# Nanobody recognition of a Fis family transcriptional regulator

The target is a Fis family transcriptional regulator from Burkholderiaceae, possibly a single domain of it.

Target sequence: MNLQLAGAWLEREHVGFSDIQRFATQCRDGARSAGRESAALVLLGGRAAAFSERYEGVAVSTDVVDEFLADLRKETQVLLDASKSGDDSFLSALNAFATRIAPDLV

Starting nanobody, numbered sequentially along the chain: EVQLVESGGGQVETGGSLRLSCQASGSISSNIIMAWFRQRPGKEREFVATIVASKGTTTYGSSVKGRFTISRDNAKSTVYLQMNSLKPEDTAVYYCYALQDDRESWGQGTQVTVSS

Here is the predicted structure of the unmutated complex.
């Protein structure tokens, strides 16, 4: 799993709540060999894992899941675009993302 | 389980075109992700292009964007890589890749050689 494949994974049809933990696992595993993309995959995976754990054993509406997936797709694309723009842009995007999601990773 | 077989590699001059094919077989989901990677001489394997089968969404590596096109024939479970404006630095073994049910599958690779 690299950042491009993470984006592709999220664009599949019928991605739902049960798939979010699978995404987290794929990102975590891919981060071990992703080089400069490793931090992005750790953060994306961590956010997905935190969401999955927060709603484990709880009825969650499709609207909540769909909003989360839409946000995750947007953040993945922001990281991809920043990665293409250079290391300074990528570092800035990583730090911005980490700052936004830090409260959710507990 | 998914098996992948590439074809269409060969030798071509700079500025030329080639079309690679990857036939997927086995238990194929409509949500399969298919991709092309390449390994240039002395380099690590690198991402080229990907397609999500269900939506047709495509993404490209920066070095090939605008020159290469990934496409899929849903009826035949076949993915293509159209390579135009080929350069010597595109010389590599091109690998087909699939991700389905959290399993990665790789083809054996096909050699593309771009001469001056």
């Amino acid at each position: 799993m690299n950042l491009q494949l993470a984006g592709a994974w999220l664009e599949r049809e019928h991605v739902g709540f049960s798939d979010i933990q699978r995404f987290a696992t794929q990102c975590r595993d891919g981060a071990r060999s992703a080089g400069r993309e490793s931090a992005a995959l750790v953060l994306l995976g961590g956010r997905a894992a935190a969401f999955s754990e927060r709603y484990e054993g709880v009825a969650v509406s499709t609207d909540v899941v769909d909003e989360f997936l839409a946000d995750l797709r947007k953040e993945t694309q922001v990281l991809l675009d920043a990665s293409k723009s250079g290391d300074d842009s990528f570092l800035s995007a990583l730090n911005a993302f980490a700052t936004r999601i830090a409260p959710d990773l507990v | 389980e998914v098996q992948l077989v590439e074809s269409g590699g060969g030798q071509v001059e700079t500025g030329g075109s080639l079309r690679l094919s990857c036939q997927a077989s086995g238990s194929i989901s409509s949500n399969i992700i298919m991709a092309w990677f390449r390994q240039r001489p002395g380099k690590e394997r690198e991402f080229v292009a990907t397609i999500v089968a269900s939506k047709g969404t495509t993404t490209y590596g920066s070095s090939v964007k605008g020159r290469f096109t990934i496409s899929r024939d849903n009826a035949k479970s076949t993915v293509y890589l159209q390579m135009n404006s080929l350069k010597p630095e595109d010389t590599a073994v091109y690998y087909c890749y699939a991700l389905q049910d959290d399993r990665e599958s790789w083809g054996q690779g096909t050699q593309v050689t771009v001469s001056s």

All structures here are computer models, and every outcome is predicted from them rather than measured.

## CDR2 and the edge of CDR3

Thr59→Tyr, in the binder's CDR2, is predicted to be beneficial. Threonine rests only against the target's Gln4. Tyrosine keeps that contact, reaches Gly7, Ala8 and Leu80, and hydrogen-bonds to Glu11 and the Gly7 backbone. A long ring with a polar tip seems well suited to lying along this helix. The variant becomes the template, the design on which further swaps are made.

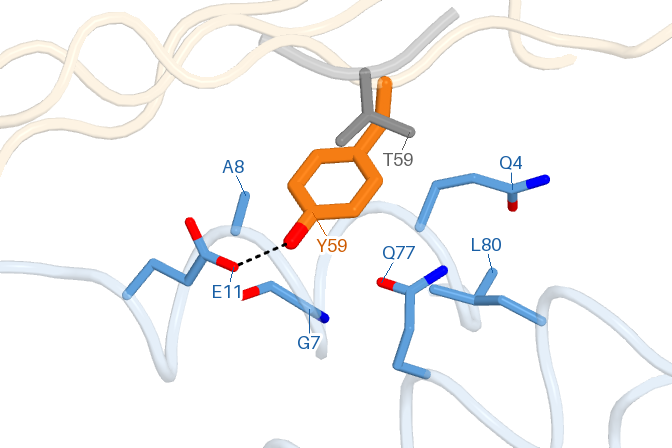
Thr59→Tyr beside the target's Gln4, Gly7, Ala8, Glu11 and Leu80, with the old side chain gray, the new one orange and target residues blue. Dashes in these pictures mark polar contacts in a single prediction; only those that persist from model to model count as bonds in the text.

Gln100→Asp, in CDR3, is predicted to be neutral. Neither side chain makes a lasting contact with the target, so the added charge has no evident partner. The template keeps glutamine.

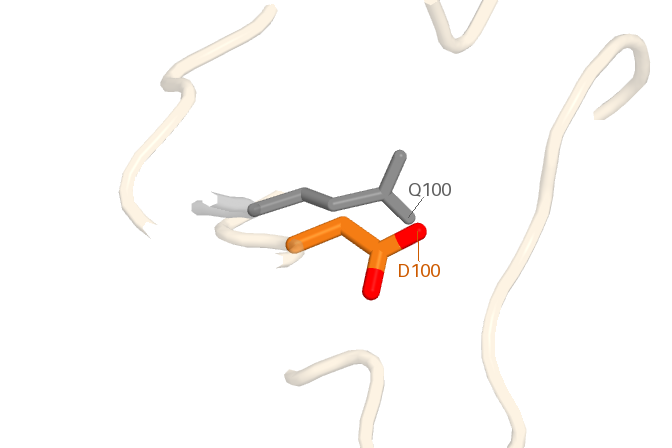
Gln100→Asp, with no target residue near enough to be drawn.

Thr50→Leu + Val52→Ile + Lys55→Arg, all in CDR2, is expected to help. Position 50 shifts from the target's Leu5 to Gln4 and Ala8, while position 52 keeps Ala8 and trades Glu11 for Arg12. Lysine lies against Glu11, near the like charge of the target's Arg73, whereas arginine hydrogen-bonds to the Glu11 backbone and rests on Glu13. Larger aliphatic groups may cover the small Ala8 more fully, though no single swap can take the credit. All three enter the template.

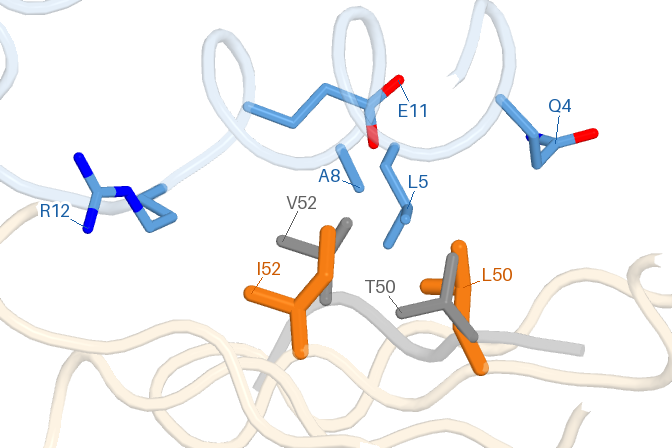
Thr50→Leu and Val52→Ile with the target's Gln4, Leu5, Ala8, Glu11 and Arg12.

## CDR3 and the polar contacts of CDR2

The CDR3 swap Leu99→Val is predicted to be deleterious. Leucine grazes the target's Met1, Trp9 and Gln26, but the shorter valine brushes only Gln26. The binder's Asp102 also loses its salt bridge to the target's Arg22. Leucine's reach may help seat the loop, and it is retained.

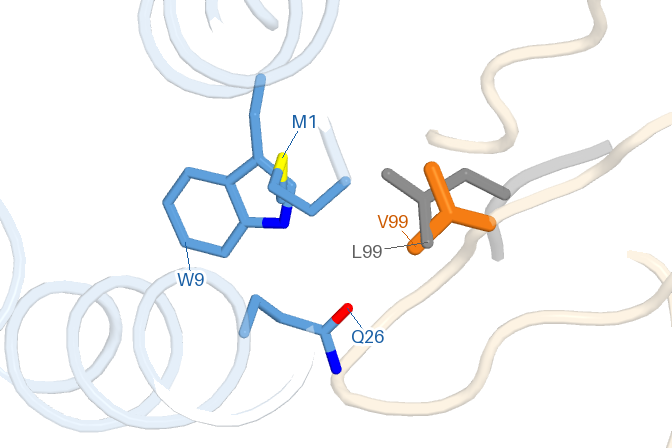
Leu99→Val with the target's Met1, Trp9 and Gln26.

Tyr59→Glu + Leu99→Phe + Asp101→Ala is expected to hurt badly. Glu59 hydrogen-bonds to the target's Gln4 but gives up the ring's packing and its bond to Glu11. Phe99 presses more firmly on Trp9 and Gln26, while Ala101 loses a faint contact with Arg22. Replacing the tyrosine with an acid near Glu11 is a plausible cause, although the effects cannot be separated. The template stands.

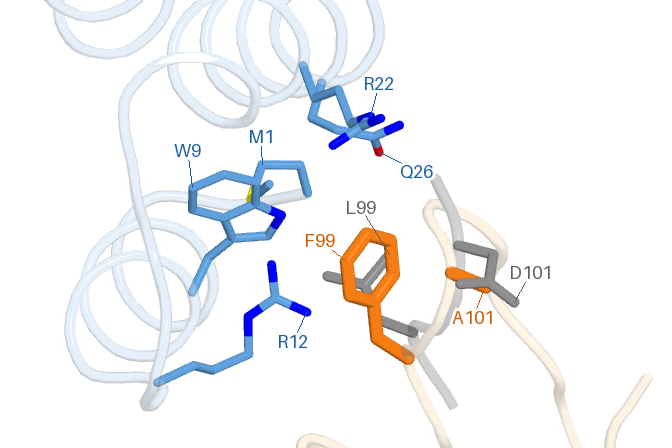
Leu99→Phe and Asp101→Ala with the target's Met1, Trp9, Arg12, Arg22 and Gln26.

For Arg55→Lys + Tyr59→Thr + Asp101→Ser, the predicted effect is deleterious. Lys55 preserves the bond to the target's Glu11 backbone and adds a salt bridge to its side chain. Thr59, however, only skims Gln4, and Ser101 exchanges a marginal contact with Arg22 for one with Arg12. The new ion pair apparently cannot offset the other changes, and none is kept.

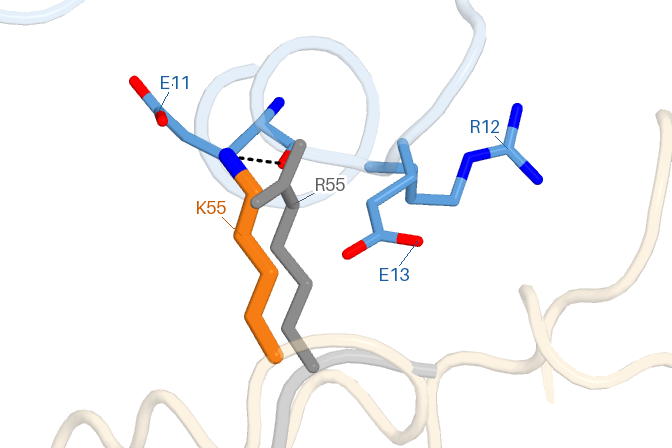
Arg55→Lys with the target's Glu11, Arg12 and Glu13.

Arg55→Glu alone is predicted to be strongly deleterious. Arginine binds the target's Glu11 backbone and lies against Glu13; with glutamate, the model finds no reliable placement for the binder. Glutamate cannot donate that hydrogen bond and is probably repelled by the two acidic residues. Arginine stays.

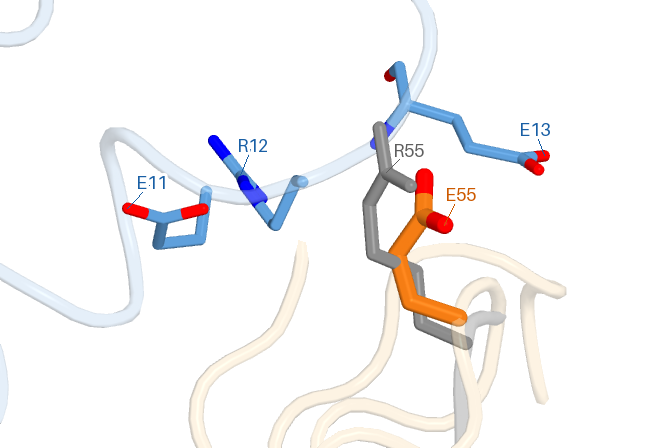
Arg55→Glu with the target's Glu11, Arg12 and Glu13.

## Around the target's Ala8 and Glu13

Ile33→Val + Leu50→Thr + Thr57→Lys is expected to hurt severely. In the template, Ile33 of CDR1 covers the target's Ala8 and Arg12, Leu50 covers Gln4 and Ala8, and Thr57 just reaches Glu11. The variant yields no trustworthy complex, so its contacts cannot be read. Shrinking two side chains over Ala8 may loosen the fit, and the swaps are dropped.

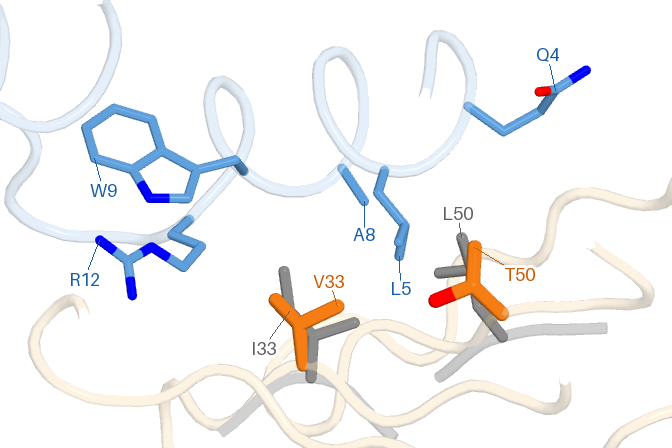
Ile33→Val and Leu50→Thr with the target's Gln4, Leu5, Ala8, Trp9 and Arg12.

By itself, Ile33→Val is also predicted to be strongly deleterious. Valine still meets the target's Arg12 but no longer reaches Ala8. Removing one methylene group thus suffices for a large predicted loss, probably because it leaves a gap over the alanine. Isoleucine remains.

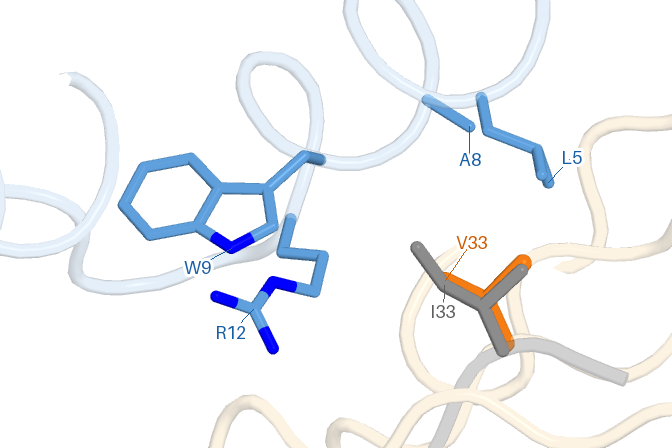
Ile33→Val with the target's Leu5, Ala8, Trp9 and Arg12.

With Ile52→Thr, the change is expected to hurt greatly. Isoleucine sits on the target's Ala8 and Arg12, whereas the threonine variant has no dependable binding geometry. Valine, similar in size to threonine, held this position in earlier templates, which suggests that the hydroxyl is poorly tolerated here. The template is unchanged.

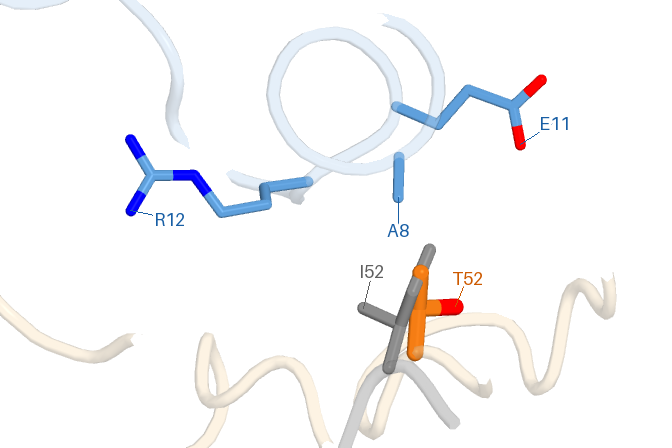
Ile52→Thr with the target's Ala8, Glu11 and Arg12.

Ser54→Arg, in CDR2, is predicted to be deleterious. Both side chains lie against the target's Glu13, and arginine forms no salt bridge despite its opposite charge. The binder's Ile52 even gains a contact with Glu11, so the contacts do not explain the decline. Serine is kept.

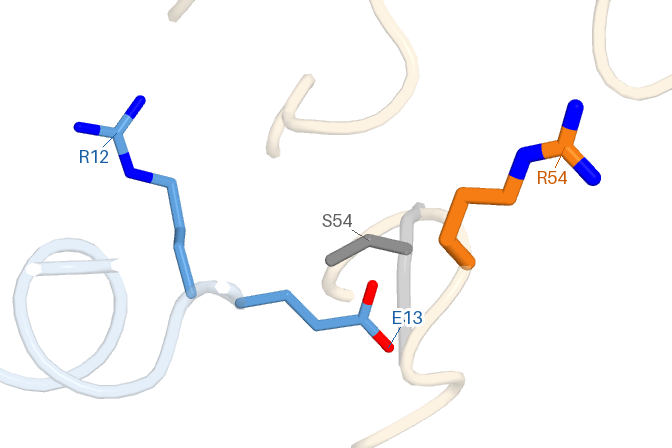
Ser54→Arg with the target's Arg12 and Glu13.

## CDR3 and the target's N-terminal region

Arg55→Lys + Tyr97→Phe + Leu99→Phe is expected to hurt. Lys55 keeps the bond to the target's Glu11 backbone, Phe97 rests on Leu5 as tyrosine does, and Phe99 settles against Leu5 and Trp9. Elsewhere the binder's Ile33 gains Leu5, but framework Phe37 loses it, Leu50 loses Gln4, and Tyr59 no longer hydrogen-bonds to Glu11. The bulkier residue at 99 may displace its neighbors, though this is not tested alone. The variant is set aside.

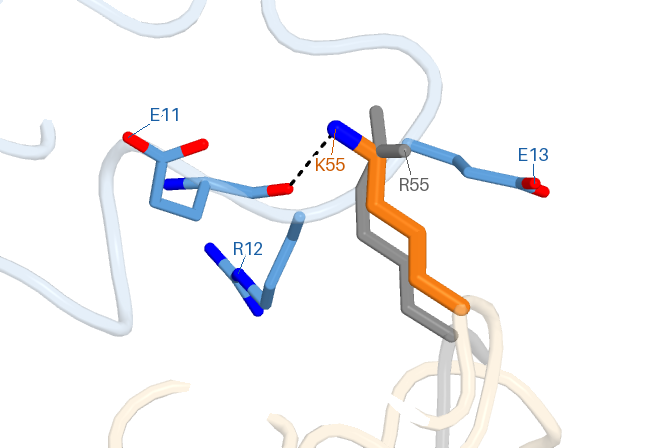
Arg55→Lys with the target's Glu11, Arg12 and Glu13.

Arg103→Gly, in CDR3, is predicted to be strongly beneficial. Arginine has no stable target contact and glycine merely brushes the target's Gln26, so the effect seems indirect. The binder's Asp102 releases Arg22 and Gln26, its Phe47 and Leu50 close onto Leu5, and the backbone of its Asn31 bonds to Arg12. Glycine may let the loop bend into a better fit, and removing a positive charge may suit a surface bearing Arg12 and Arg22. This variant becomes the template.

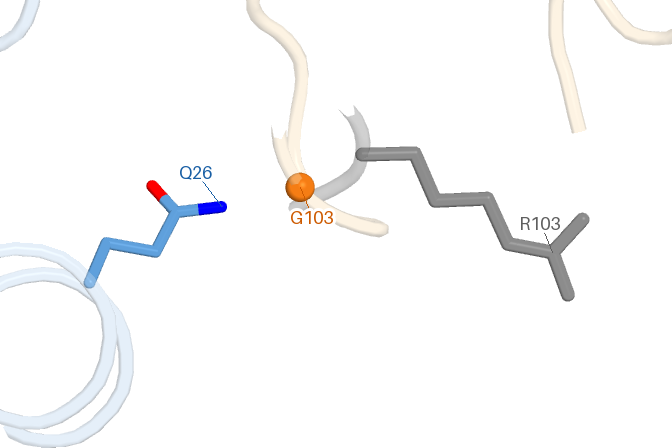
Arg103→Gly beside the target's Gln26.

## The helix face from Gln4 to Glu11

On this template, Ile33→Leu is predicted to be neutral. Leucine retains isoleucine's contacts with the target's Ala8, Trp9 and Arg12 and adds Leu5, which the binder's Leu99 gives up. Its Tyr97 gains a bond to the target's Met1 backbone. Given the valine result, size seems to matter more than branching at 33. The template keeps isoleucine.

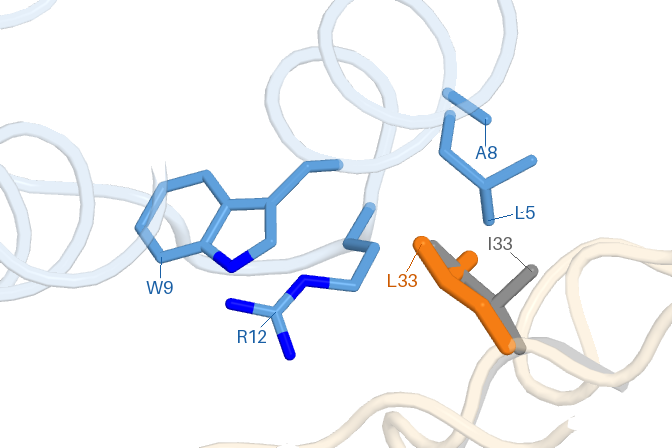
Ile33→Leu with the target's Leu5, Ala8, Trp9 and Arg12.

The swap Ile52→Phe is expected to hurt. The ring adds the target's Glu11 to the Ala8 and Arg12 contacts, and the binder's Arg55 gains a salt bridge to Glu11. However, its Asn31 loses the bond to the Glu13 backbone and bonds to Arg12 by side chain instead of backbone, while its Ile33 leaves Trp9. The extra bulk probably nudges CDR1 out of place, and it is not adopted.

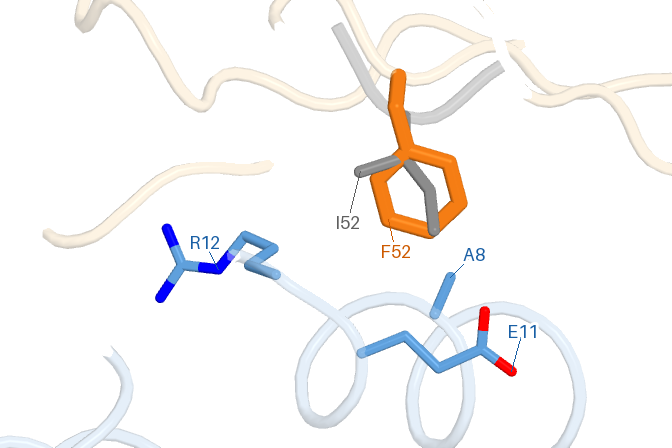
Ile52→Phe with the target's Ala8, Glu11 and Arg12.

Leu50→Tyr + Ser54→Leu + Tyr59→Ala is predicted to be deleterious. Tyr50 holds the target's Gln4 and Ala8 but loses Leu5, and Leu54 lies on Glu13 as serine does. Ala59 scarcely reaches Gln4 and abandons Glu11. The decline fits the other variants that remove Tyr59, though each carries additional swaps. The template is retained.

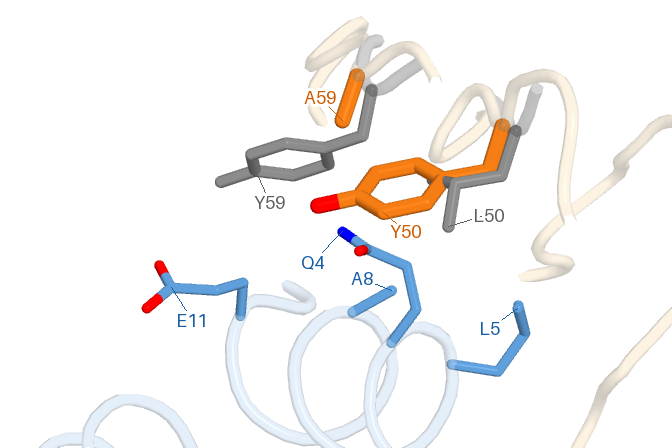
Leu50→Tyr and Tyr59→Ala with the target's Gln4, Leu5, Ala8 and Glu11.

## The interface as a whole

The best design combines Thr50→Leu + Val52→Ile + Lys55→Arg + Thr59→Tyr + Arg103→Gly. It is predicted to bind far better than the starting nanobody, and its interface is modeled with confidence.

Final sequence: EVQLVESGGGQVETGGSLRLSCQASGSISSNIIMAWFRQRPGKEREFVALIIASRGTTYYGSSVKGRFTISRDNAKSTVYLQMNSLKPEDTAVYYCYALQDDGESWGQGTQVTVSS

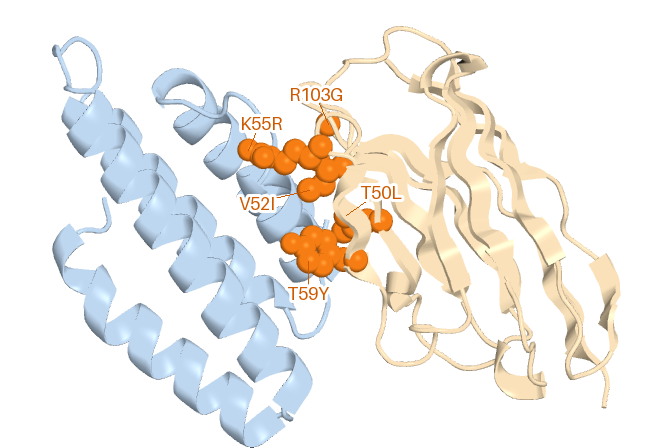
The final complex, with the target pale blue, the binder pale orange and side chains that differ from the start as orange spheres.

The predictions favor close nonpolar packing on the target's N-terminal helix. Binder positions 33, 50 and 52 surround its Ala8 and do best with medium aliphatic side chains: isoleucine or leucine at 33, leucine at 50 and isoleucine at 52. The binder's Phe37, Phe47, Tyr97 and Leu99 join Leu50 around the target's Leu5.

At the polar rim, the models favor tyrosine at 59 to span the target's Gln4 and Glu11, a basic hydrogen-bond donor at 55 and the small serine at 54, while the binder's Asn31 anchors to the target's Arg12 and Glu13. In CDR3 they favor glycine at 103. With it in place, the binder's Asp101 forms salt bridges to the target's Arg12 and Arg22, despite the nearby Asp19.

The predictions disfavor valine at 33 or 99, threonine or phenylalanine at 52, arginine at 54, an acid at 55 and, less certainly, any loss of Tyr59. In these models, an added contact or salt bridge is no assurance of improvement when the neighboring fit suffers.